# Mutating a nanobody against a Methanobrevibacter adhesin

The target is an adhesin from Methanobrevibacter sp.: MTANSYTGFINTNRLYETIASVASFSFTSGKKYVMQVRGSAEIKIANAEFEVRNEKFEYDAGDDTIYIKTDGVGCTLTILEG

The starting nanobody, numbered sequentially along its chain: QVQLVESGGGPVEAGGSLRLSCAASGRNPGYLNMAWFRQAPGKEREFLSVLSYKGETLSIADSVKGRFTMSRDPAKITVYLQMNGLKPEDTAVYYCAARPFIFTFDYESPSSYRDWGQGTQVTVSS

In silico complex, binder last:
């Protein structure tokens, strides 16, 4: 059984979607995840929005849901439990 | 975009103390990891310390450990650098820098920060 991880192309067509739904990925509360976007996307968490472009970032799974919005061409998203 | 305004610099005697402030405004100012750097004439910018948006010190440079401390106000929009035991070699322009809290890699590198203040001069006399 591999560790809980995801890599895939996603396209939300300019709408915010939860990362859990678009990646079919189960975050475990209390765990830390490292994510990477290849391409461009906006990330929303805790009522704050951030642009990411070809960057790694962290998500502490817990009370705040993490969302992603892509442009019309989509991006590649990687999620690793760290 | 985020605007950063430093204040609190000025002349100080060796052995003295100063507290620098950096006020953030603009997009998401309560969700920034914020750092202090300094630059002496003819030198590269030197990392000093970075504080998470929640007020935790993520890193501090060995050259100032034990003398400099970061903190932030309860509203999370202003960070401080408390500088104690100042030496003439601490003379520099001190810069505040910021980036979104989700970016935690390479935080000692100036190139990893998206927004910078204009700097505040600290001059330590002997």
């Amino acid at each position: 059984m591999t560790a809980n991880s995801y890599t895939g192309f996603i396209n939300t067509n300019r709408l915010y979607e939860t990362i859990a739904s678009v990646a079919s990925f189960s975050f475990t509360s209390g765990k830390k995840y490292v994510m990477q976007v290849r391409g461009s996307a906006e990330i929303k968490i805790a009522n704050a929005e951030f642009e990411v472009r070809n960057e790694k970032f962290e998500y502490d799974a817990g009370d705040d849901t993490i969302y992603i919005k892509t442009d019309g061409v989509g991006c590649t998203l990687t999620i690793l439990e760290g | 975009q985020v605007q950063l305004v430093e204040s609190g610099g000025g002349p100080v005697e060796a052995g003295g103390s100063l507290r620098l402030s950096c006020a953030a405004s603009g997009r998401n100012p309560g969700y920034l990891n914020m750092a202090w750097f300094r630059q002496a004439p003819g030198k590269e910018r030197e990392f000093l310390s970075v504080l998470s948006y929640k007020g935790e010190t993520l890193s501090i440079a060995d050259s100032v450990k034990g003398r400099f401390t970061m903190s932030r106000d309860p509203a999370k929009i202003t960070v401080y650098l408390q500088m104690n035991g100042l030496k003439p070699e601490d003379t520099a322009v001190y810069y505040c820098a910021a980036r979104p809290f989700i970016f935690t890699f390479d935080y000692e590198s100036p190139s990893s920060y998206r927004d910078w203040g204009q700097g505040t001069q600290v001059t330590v006399s002997s």

All structures and outcomes here are computed predictions, and none has been checked by experiment.

Variant 1. What happens when the binder's asparagine 28 goes to threonine and phenylalanine 105 to leucine? Result: the variant ranks far lower than the starting design, which remains the template, the best design so far. In the template, Asn28 in the CDR1 loop touches the target's Ala48 and hydrogen bonds to its Glu49 backbone, while Phe105 in CDR3 lies against target Val34, Lys56 and Phe57. The variant cannot be placed reliably on the target, so its contacts are unknown.

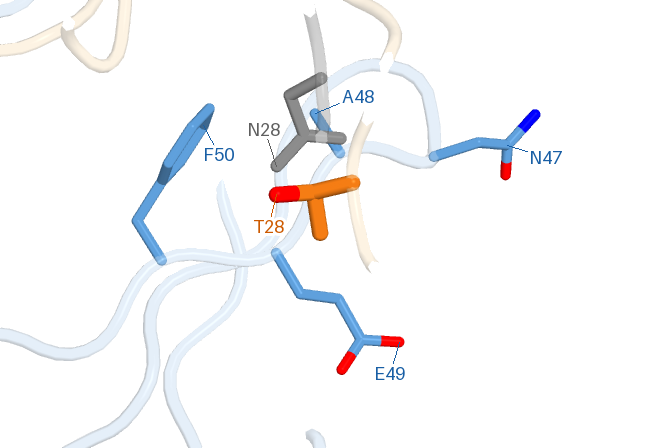
Asparagine 28 to threonine, with the old side chain in gray, the new one in orange and target residues Asn47 through Phe50 in blue. The close-ups each come from a single predicted structure, whose polar contacts are dashed; the text follows the consensus of the predictions, so the two can differ.

Variant 2. How about asparagine 28 to tyrosine, isoleucine 102 to asparagine and phenylalanine 103 to glutamine? Result: predicted affinity falls sharply, and the template stays. In its CDR3, Ile102 rests on the target's Phe50 and Phe57, and Phe103 covers target Val52, Glu55 and Phe57. The variant yields no dependable complex, but polar amides plausibly suit this largely hydrophobic surface poorly.

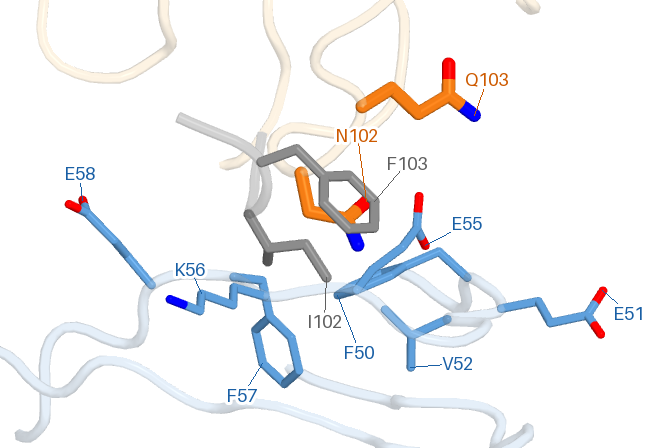
Isoleucine 102 to asparagine and phenylalanine 103 to glutamine, beside target Phe50, Val52 and Phe57.

Variant 3. What if asparagine 28 to tyrosine comes with tyrosine 31 to tryptophan and phenylalanine 101 to tyrosine? Result: this combination ranks higher and becomes the template. Tyr28 trades the hydrogen bond to the target's Glu49 backbone for packing against that residue. Trp31, also in CDR1, loses a hydrogen bond to the target's Ala46 backbone but reaches its Phe50. Tyr101 in CDR3 keeps target Phe50 and loses Ile45. Broader CDR1 packing may outweigh these losses, though no single mutation can be credited.

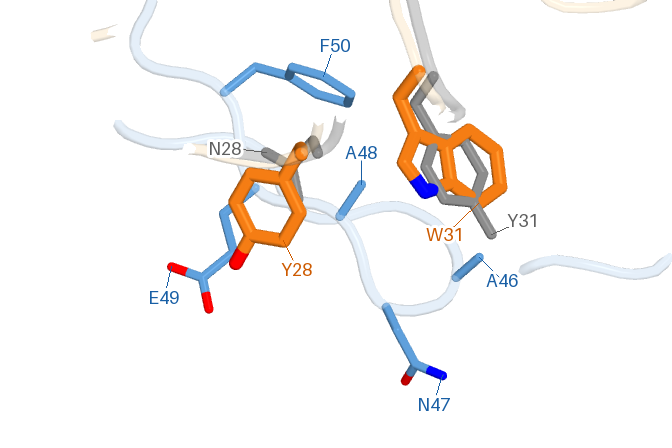
Tyrosine 31 to tryptophan and asparagine 28 to tyrosine, along target Ala46 through Phe50.

Variant 4. What comes of phenylalanine 105 to leucine with arginine 114 to glutamate? Result: a steep fall in predicted affinity, so neither is kept. The template's Arg114, in CDR3, forms a salt bridge with the target's Glu55 and a hydrogen bond to its Glu51 backbone. Glutamate would be expected to lose both and repel these acidic residues. With no trustworthy structure, that effect cannot be separated from losing the Phe105 ring.

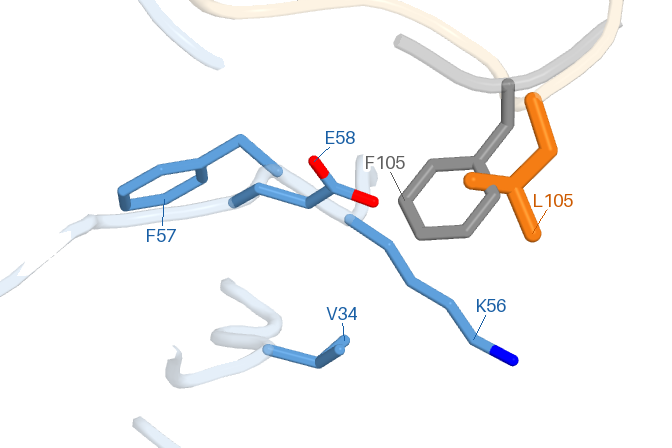
Phenylalanine 105 to leucine, near target Val34, Lys56 and Phe57.

Variant 5. And tyrosine 28 to asparagine with phenylalanine 105 to leucine? Result: the pair ranks far below the template. It removes the rings that meet target Ala48 and Glu49 on one side and Val34, Lys56 and Phe57 on the other, and the binding geometry becomes uncertain. Asn28 allows a defined complex in the starting design, so suspicion falls on Leu105, although it always comes with another mutation.

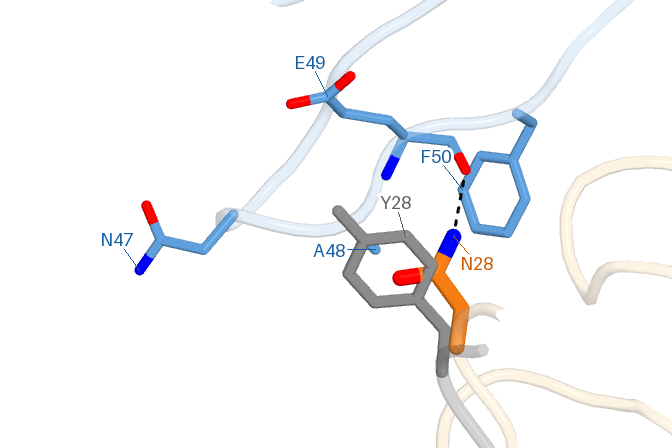
Tyrosine 28 to asparagine, beside target Ala48 and Glu49.

Variant 6. What do tyrosine 28 to arginine, proline 100 to leucine and isoleucine 102 to arginine do together? Result: predicted affinity drops a long way, and the template is unchanged. Its CDR3 residues Pro100 and Ile102 both lean on the target's Phe50. The new contacts cannot be established, but replacing proline may loosen the loop, and Arg102 would bring a charge onto a hydrophobic patch.

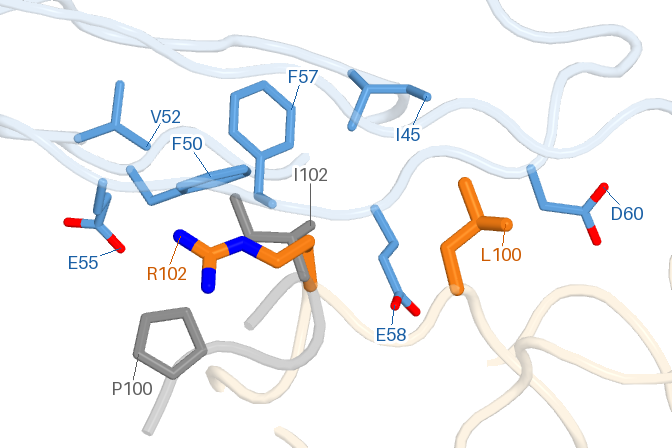
Isoleucine 102 to arginine and proline 100 to leucine, near target Phe50, Phe57 and Glu58.

Variant 7. How does the binder respond to tryptophan 31 to phenylalanine and tyrosine 101 to phenylalanine? Result: predicted affinity rises, and both mutations enter the template. Phe31 keeps the target's Ala48 and Phe50 while letting go of Ala46. The restored Phe101 regains target Ile45, and the neighboring Ile102 now reaches target Ile43. Rings without polar groups may settle more easily against this nonpolar patch.

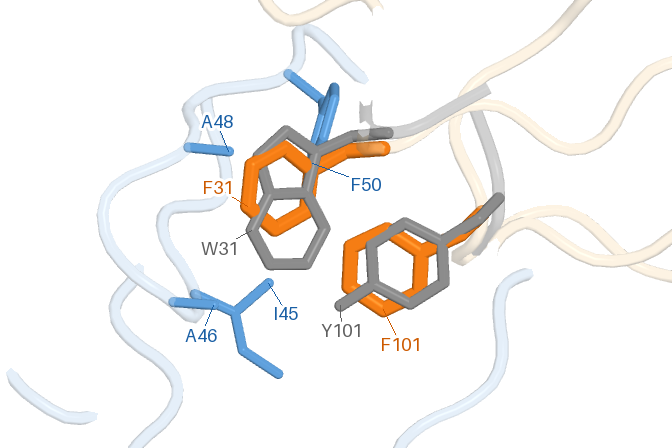
Tryptophan 31 to phenylalanine and tyrosine 101 to phenylalanine, with target Ile45, Ala46, Ala48 and Phe50.

Variant 8. What about phenylalanine 101 to leucine and isoleucine 102 to valine? Result: the variant ranks much lower and is set aside. Between them, the template's Phe101 and Ile102 cover the target's Ile43, Ile45, Phe50 and Phe57. Both replacements are hydrophobic but smaller, and no convincing bound arrangement emerges. This suggests that the patch needs reach and shape as well as nonpolar chemistry.

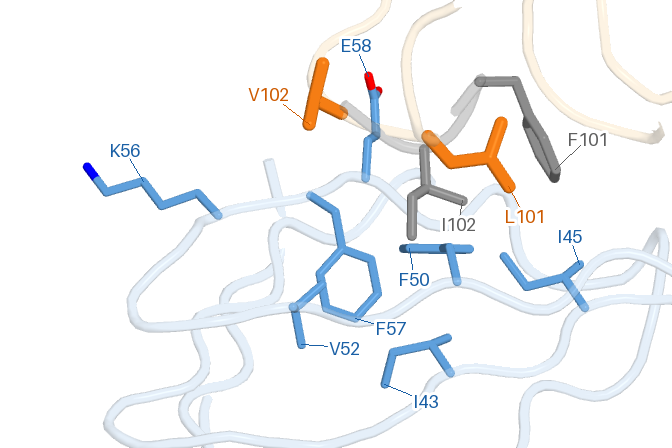
Isoleucine 102 to valine and phenylalanine 101 to leucine, near target Ile43, Ile45, Phe50 and Phe57.

Variant 9. Where do phenylalanine 31 to tryptophan and phenylalanine 105 to glutamate lead? Result: to a lower rank, so the template holds. Trp31 gains the target's Ala46 but loses Phe50, and Ile102 slips off target Ile43. Where Phe105 sits against target Val34 and Lys56, Glu105 only grazes Lys56. Lost packing is a likely cost. The fall is milder than in the Leu105 variants, however, so hydrophobicity alone does not explain this position.

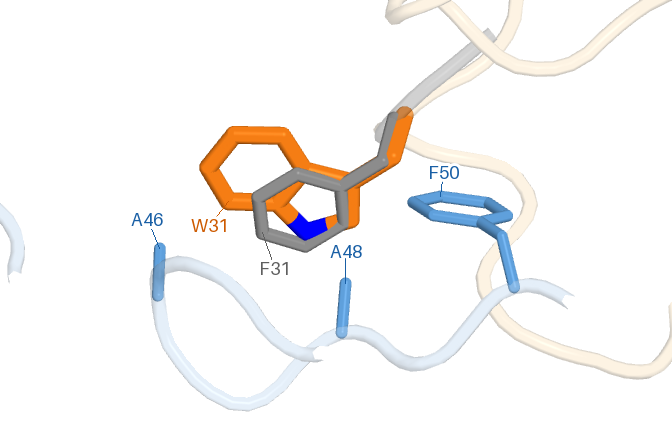
Phenylalanine 31 to tryptophan, beside target Ala46, Ala48 and Phe50.

Variant 10. What follows from isoleucine 102 to valine, phenylalanine 103 to leucine and threonine 104 to serine? Result: predicted affinity falls, and none is carried forward. Val102 keeps the backbone-to-backbone hydrogen bond with the target's Glu58 and the contact with its Phe57, but loses Ile43 and Phe50. Leu103 merely brushes the surface that Phe103 covers. Ser104 still touches target Glu58 and adds a hydrogen bond to it, apparently too little to offset the thinner packing.

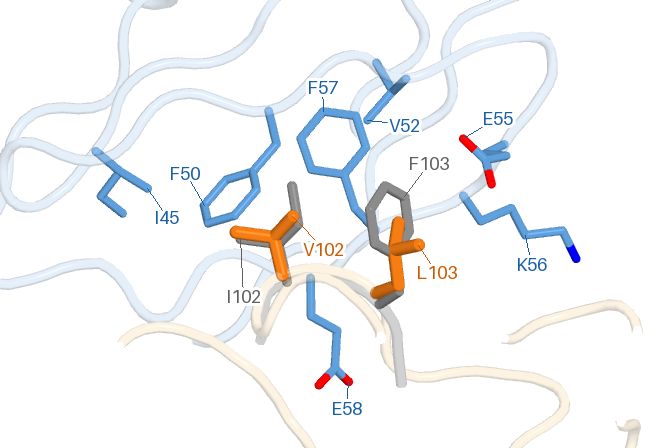
Isoleucine 102 to valine and phenylalanine 103 to leucine, with target Phe50, Val52, Glu55 and Phe57.

Variant 11. How do tyrosine 28 to asparagine, proline 29 to alanine and serine 111 to aspartate fare? Result: they rank below the template. Asn28 recovers its hydrogen bond to the target's Glu49 backbone and touches its Phe50, but no longer packs against Glu49, and Phe31 loses target Phe50. Binder positions 29 and 111 make no lasting contact before or after, so any effect from them is presumably indirect.

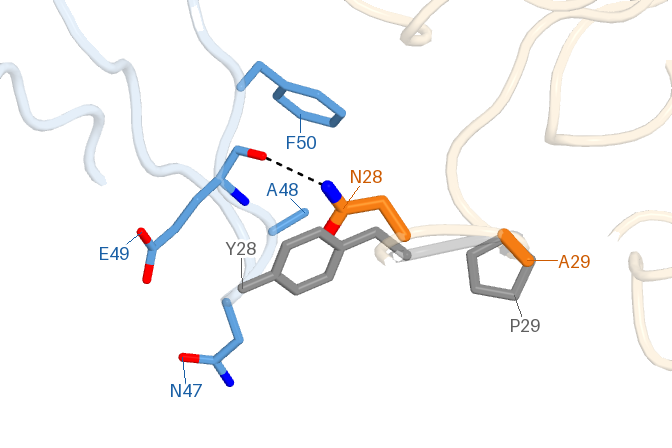
Tyrosine 28 to asparagine and proline 29 to alanine, near target Asn47 through Phe50.

Variant 12. What is the effect of tyrosine 28 to phenylalanine, proline 100 to phenylalanine and isoleucine 102 to valine? Result: modelled affinity falls steeply, leaving the template in place. The binder's position on the target is unresolved. Phe28 removes only a hydroxyl, whereas a bulky Phe100 could crowd the target's Phe50 or reshape CDR3. Val102 may add to the cost, as it also appears in two earlier variants that rank lower.

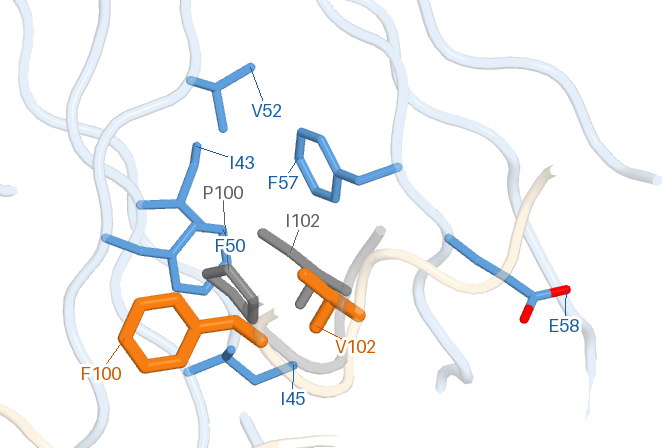
Isoleucine 102 to valine and proline 100 to phenylalanine, near target Ile43, Phe50 and Phe57.

Variant 13. What if phenylalanine 31 goes to methionine, phenylalanine 101 to tyrosine and isoleucine 102 to leucine? Result: this set ranks far lower and is dropped. Met31 and Tyr101 both lose the target's Phe50. Leu102 loses target Ile43 and leans on Glu58, which Thr104 no longer packs against. There are gains too: Tyr28 touches target Asn47 and hydrogen bonds to the Glu49 backbone, and Phe103 reaches target Phe50. These mixed changes do not readily explain so large a fall.

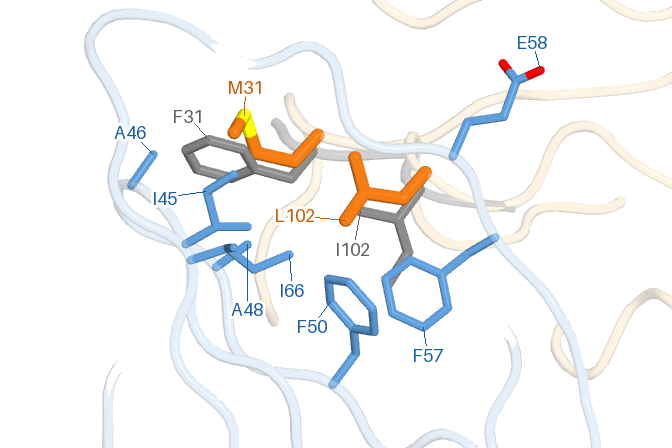
Isoleucine 102 to leucine and phenylalanine 31 to methionine, with target Ala48, Phe50, Phe57 and Glu58.

Variant 14. How about tyrosine 28 to asparagine with aspartate 106 to arginine? Result: predicted affinity is far lower, and the template stands. The Tyr28 ring that lies on target Ala48 and Glu49 is gone, and there is no reliable complex to inspect. Asp106 in CDR3 has no persistent target contact, so reversing its charge might instead disturb the loop itself.

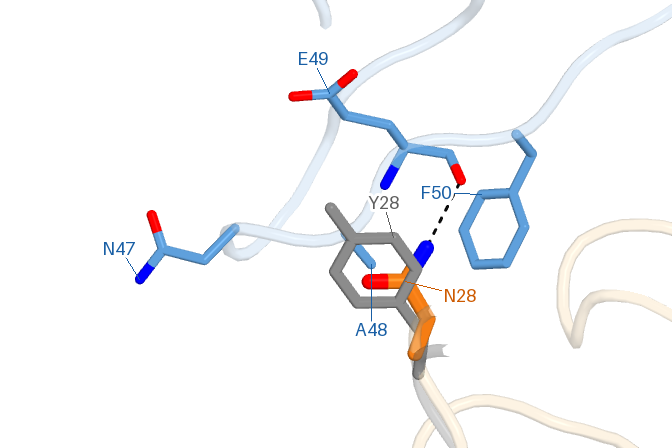
Tyrosine 28 to asparagine, alongside target Asn47 through Phe50.

Variant 15. What do tyrosine 28 to serine and phenylalanine 101 to valine bring? Result: a much lower rank, and neither is retained. In the template, Tyr28 covers the target's Ala48 and Glu49, and Phe101 spans its Ile45 and Phe50. The short replacements probably cannot reach as far, though the modelled complex is too uncertain to show it.

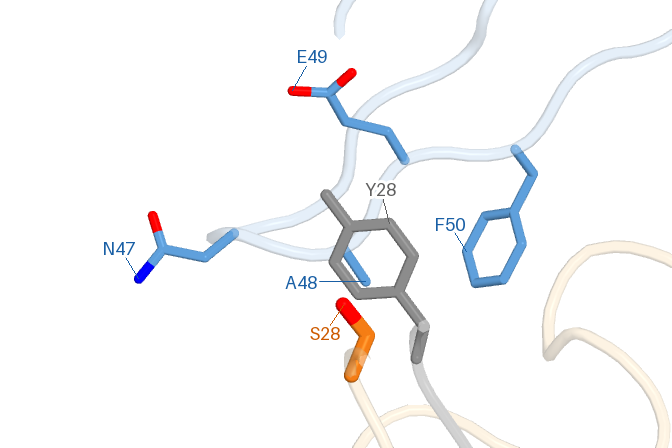
Tyrosine 28 to serine, beside target Ala48 and Glu49.

Variant 16. What happens with phenylalanine 103 to leucine and tyrosine 107 to proline? Result: predicted affinity rises sharply, and this variant becomes the template. Leu103 keeps the target's Glu55 and Phe57 but loses Val52, and Phe31 loses target Phe50. Binder position 107 has no stable contact either way, so these changes do not explain the gain. Since Leu103 also occurs in the lower-ranking variant 10, Pro107 may help by stiffening CDR3, but it is never tested alone.

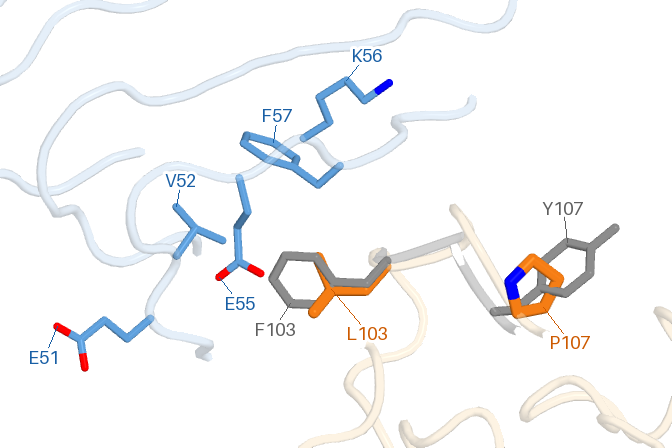
Phenylalanine 103 to leucine and tyrosine 107 to proline, with target Val52, Glu55 and Phe57.

The best design overall is variant 16: QVQLVESGGGPVEAGGSLRLSCAASGRYPGFLNMAWFRQAPGKEREFLSVLSYKGETLSIADSVKGRFTMSRDPAKITVYLQMNGLKPEDTAVYYCAARPFILTFDPESPSSYRDWGQGTQVTVSS

It ranks far higher than the start, and its interface is predicted with confidence. It carries asparagine 28 to tyrosine, tyrosine 31 to phenylalanine, phenylalanine 103 to leucine and tyrosine 107 to proline.

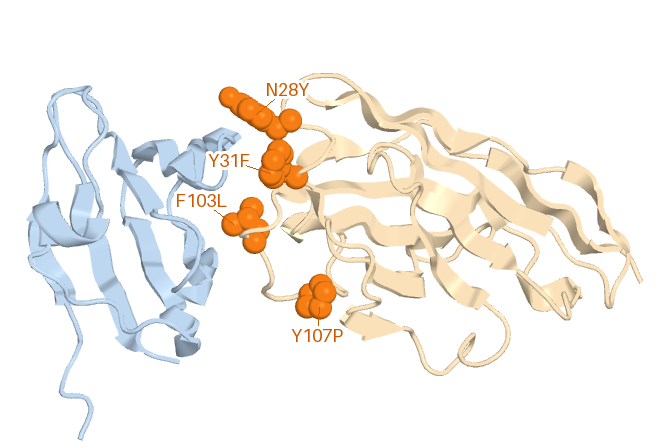
The final complex, with the target in pale blue, the binder in pale orange and side chains that differ from the start as orange spheres.

So what does this target want from a binder? The predictions favor a closely fitted, hydrophobic CDR3 lying across its strands. Pro100, Phe101 and Ile102 cover the target's Ile43, Ile45, Phe50 and Phe57, with Leu103 against its Glu55 and Phe57, and the Phe105 ring over its Val34 and Lys56. In CDR1, they favor the aromatic Tyr28 and Phe31 around target Ala48. Proline at binder position 107 is favored in combination with Leu103.

Polar contacts complete the modelled interface. The Ile102 backbone and Thr104 hydrogen bond to the target's Glu58, while the binder's Arg27 and Arg114 form salt bridges with target Glu49 and Glu55, respectively.

The predictions disfavor variants that replace Pro100, Ile102 or Phe105, even with other hydrophobic residues, that remove the ring at binder position 28 or 101, or that reverse the charge of Asp106 or Arg114. Every variant combines mutations, so each of these single-position preferences remains an inference.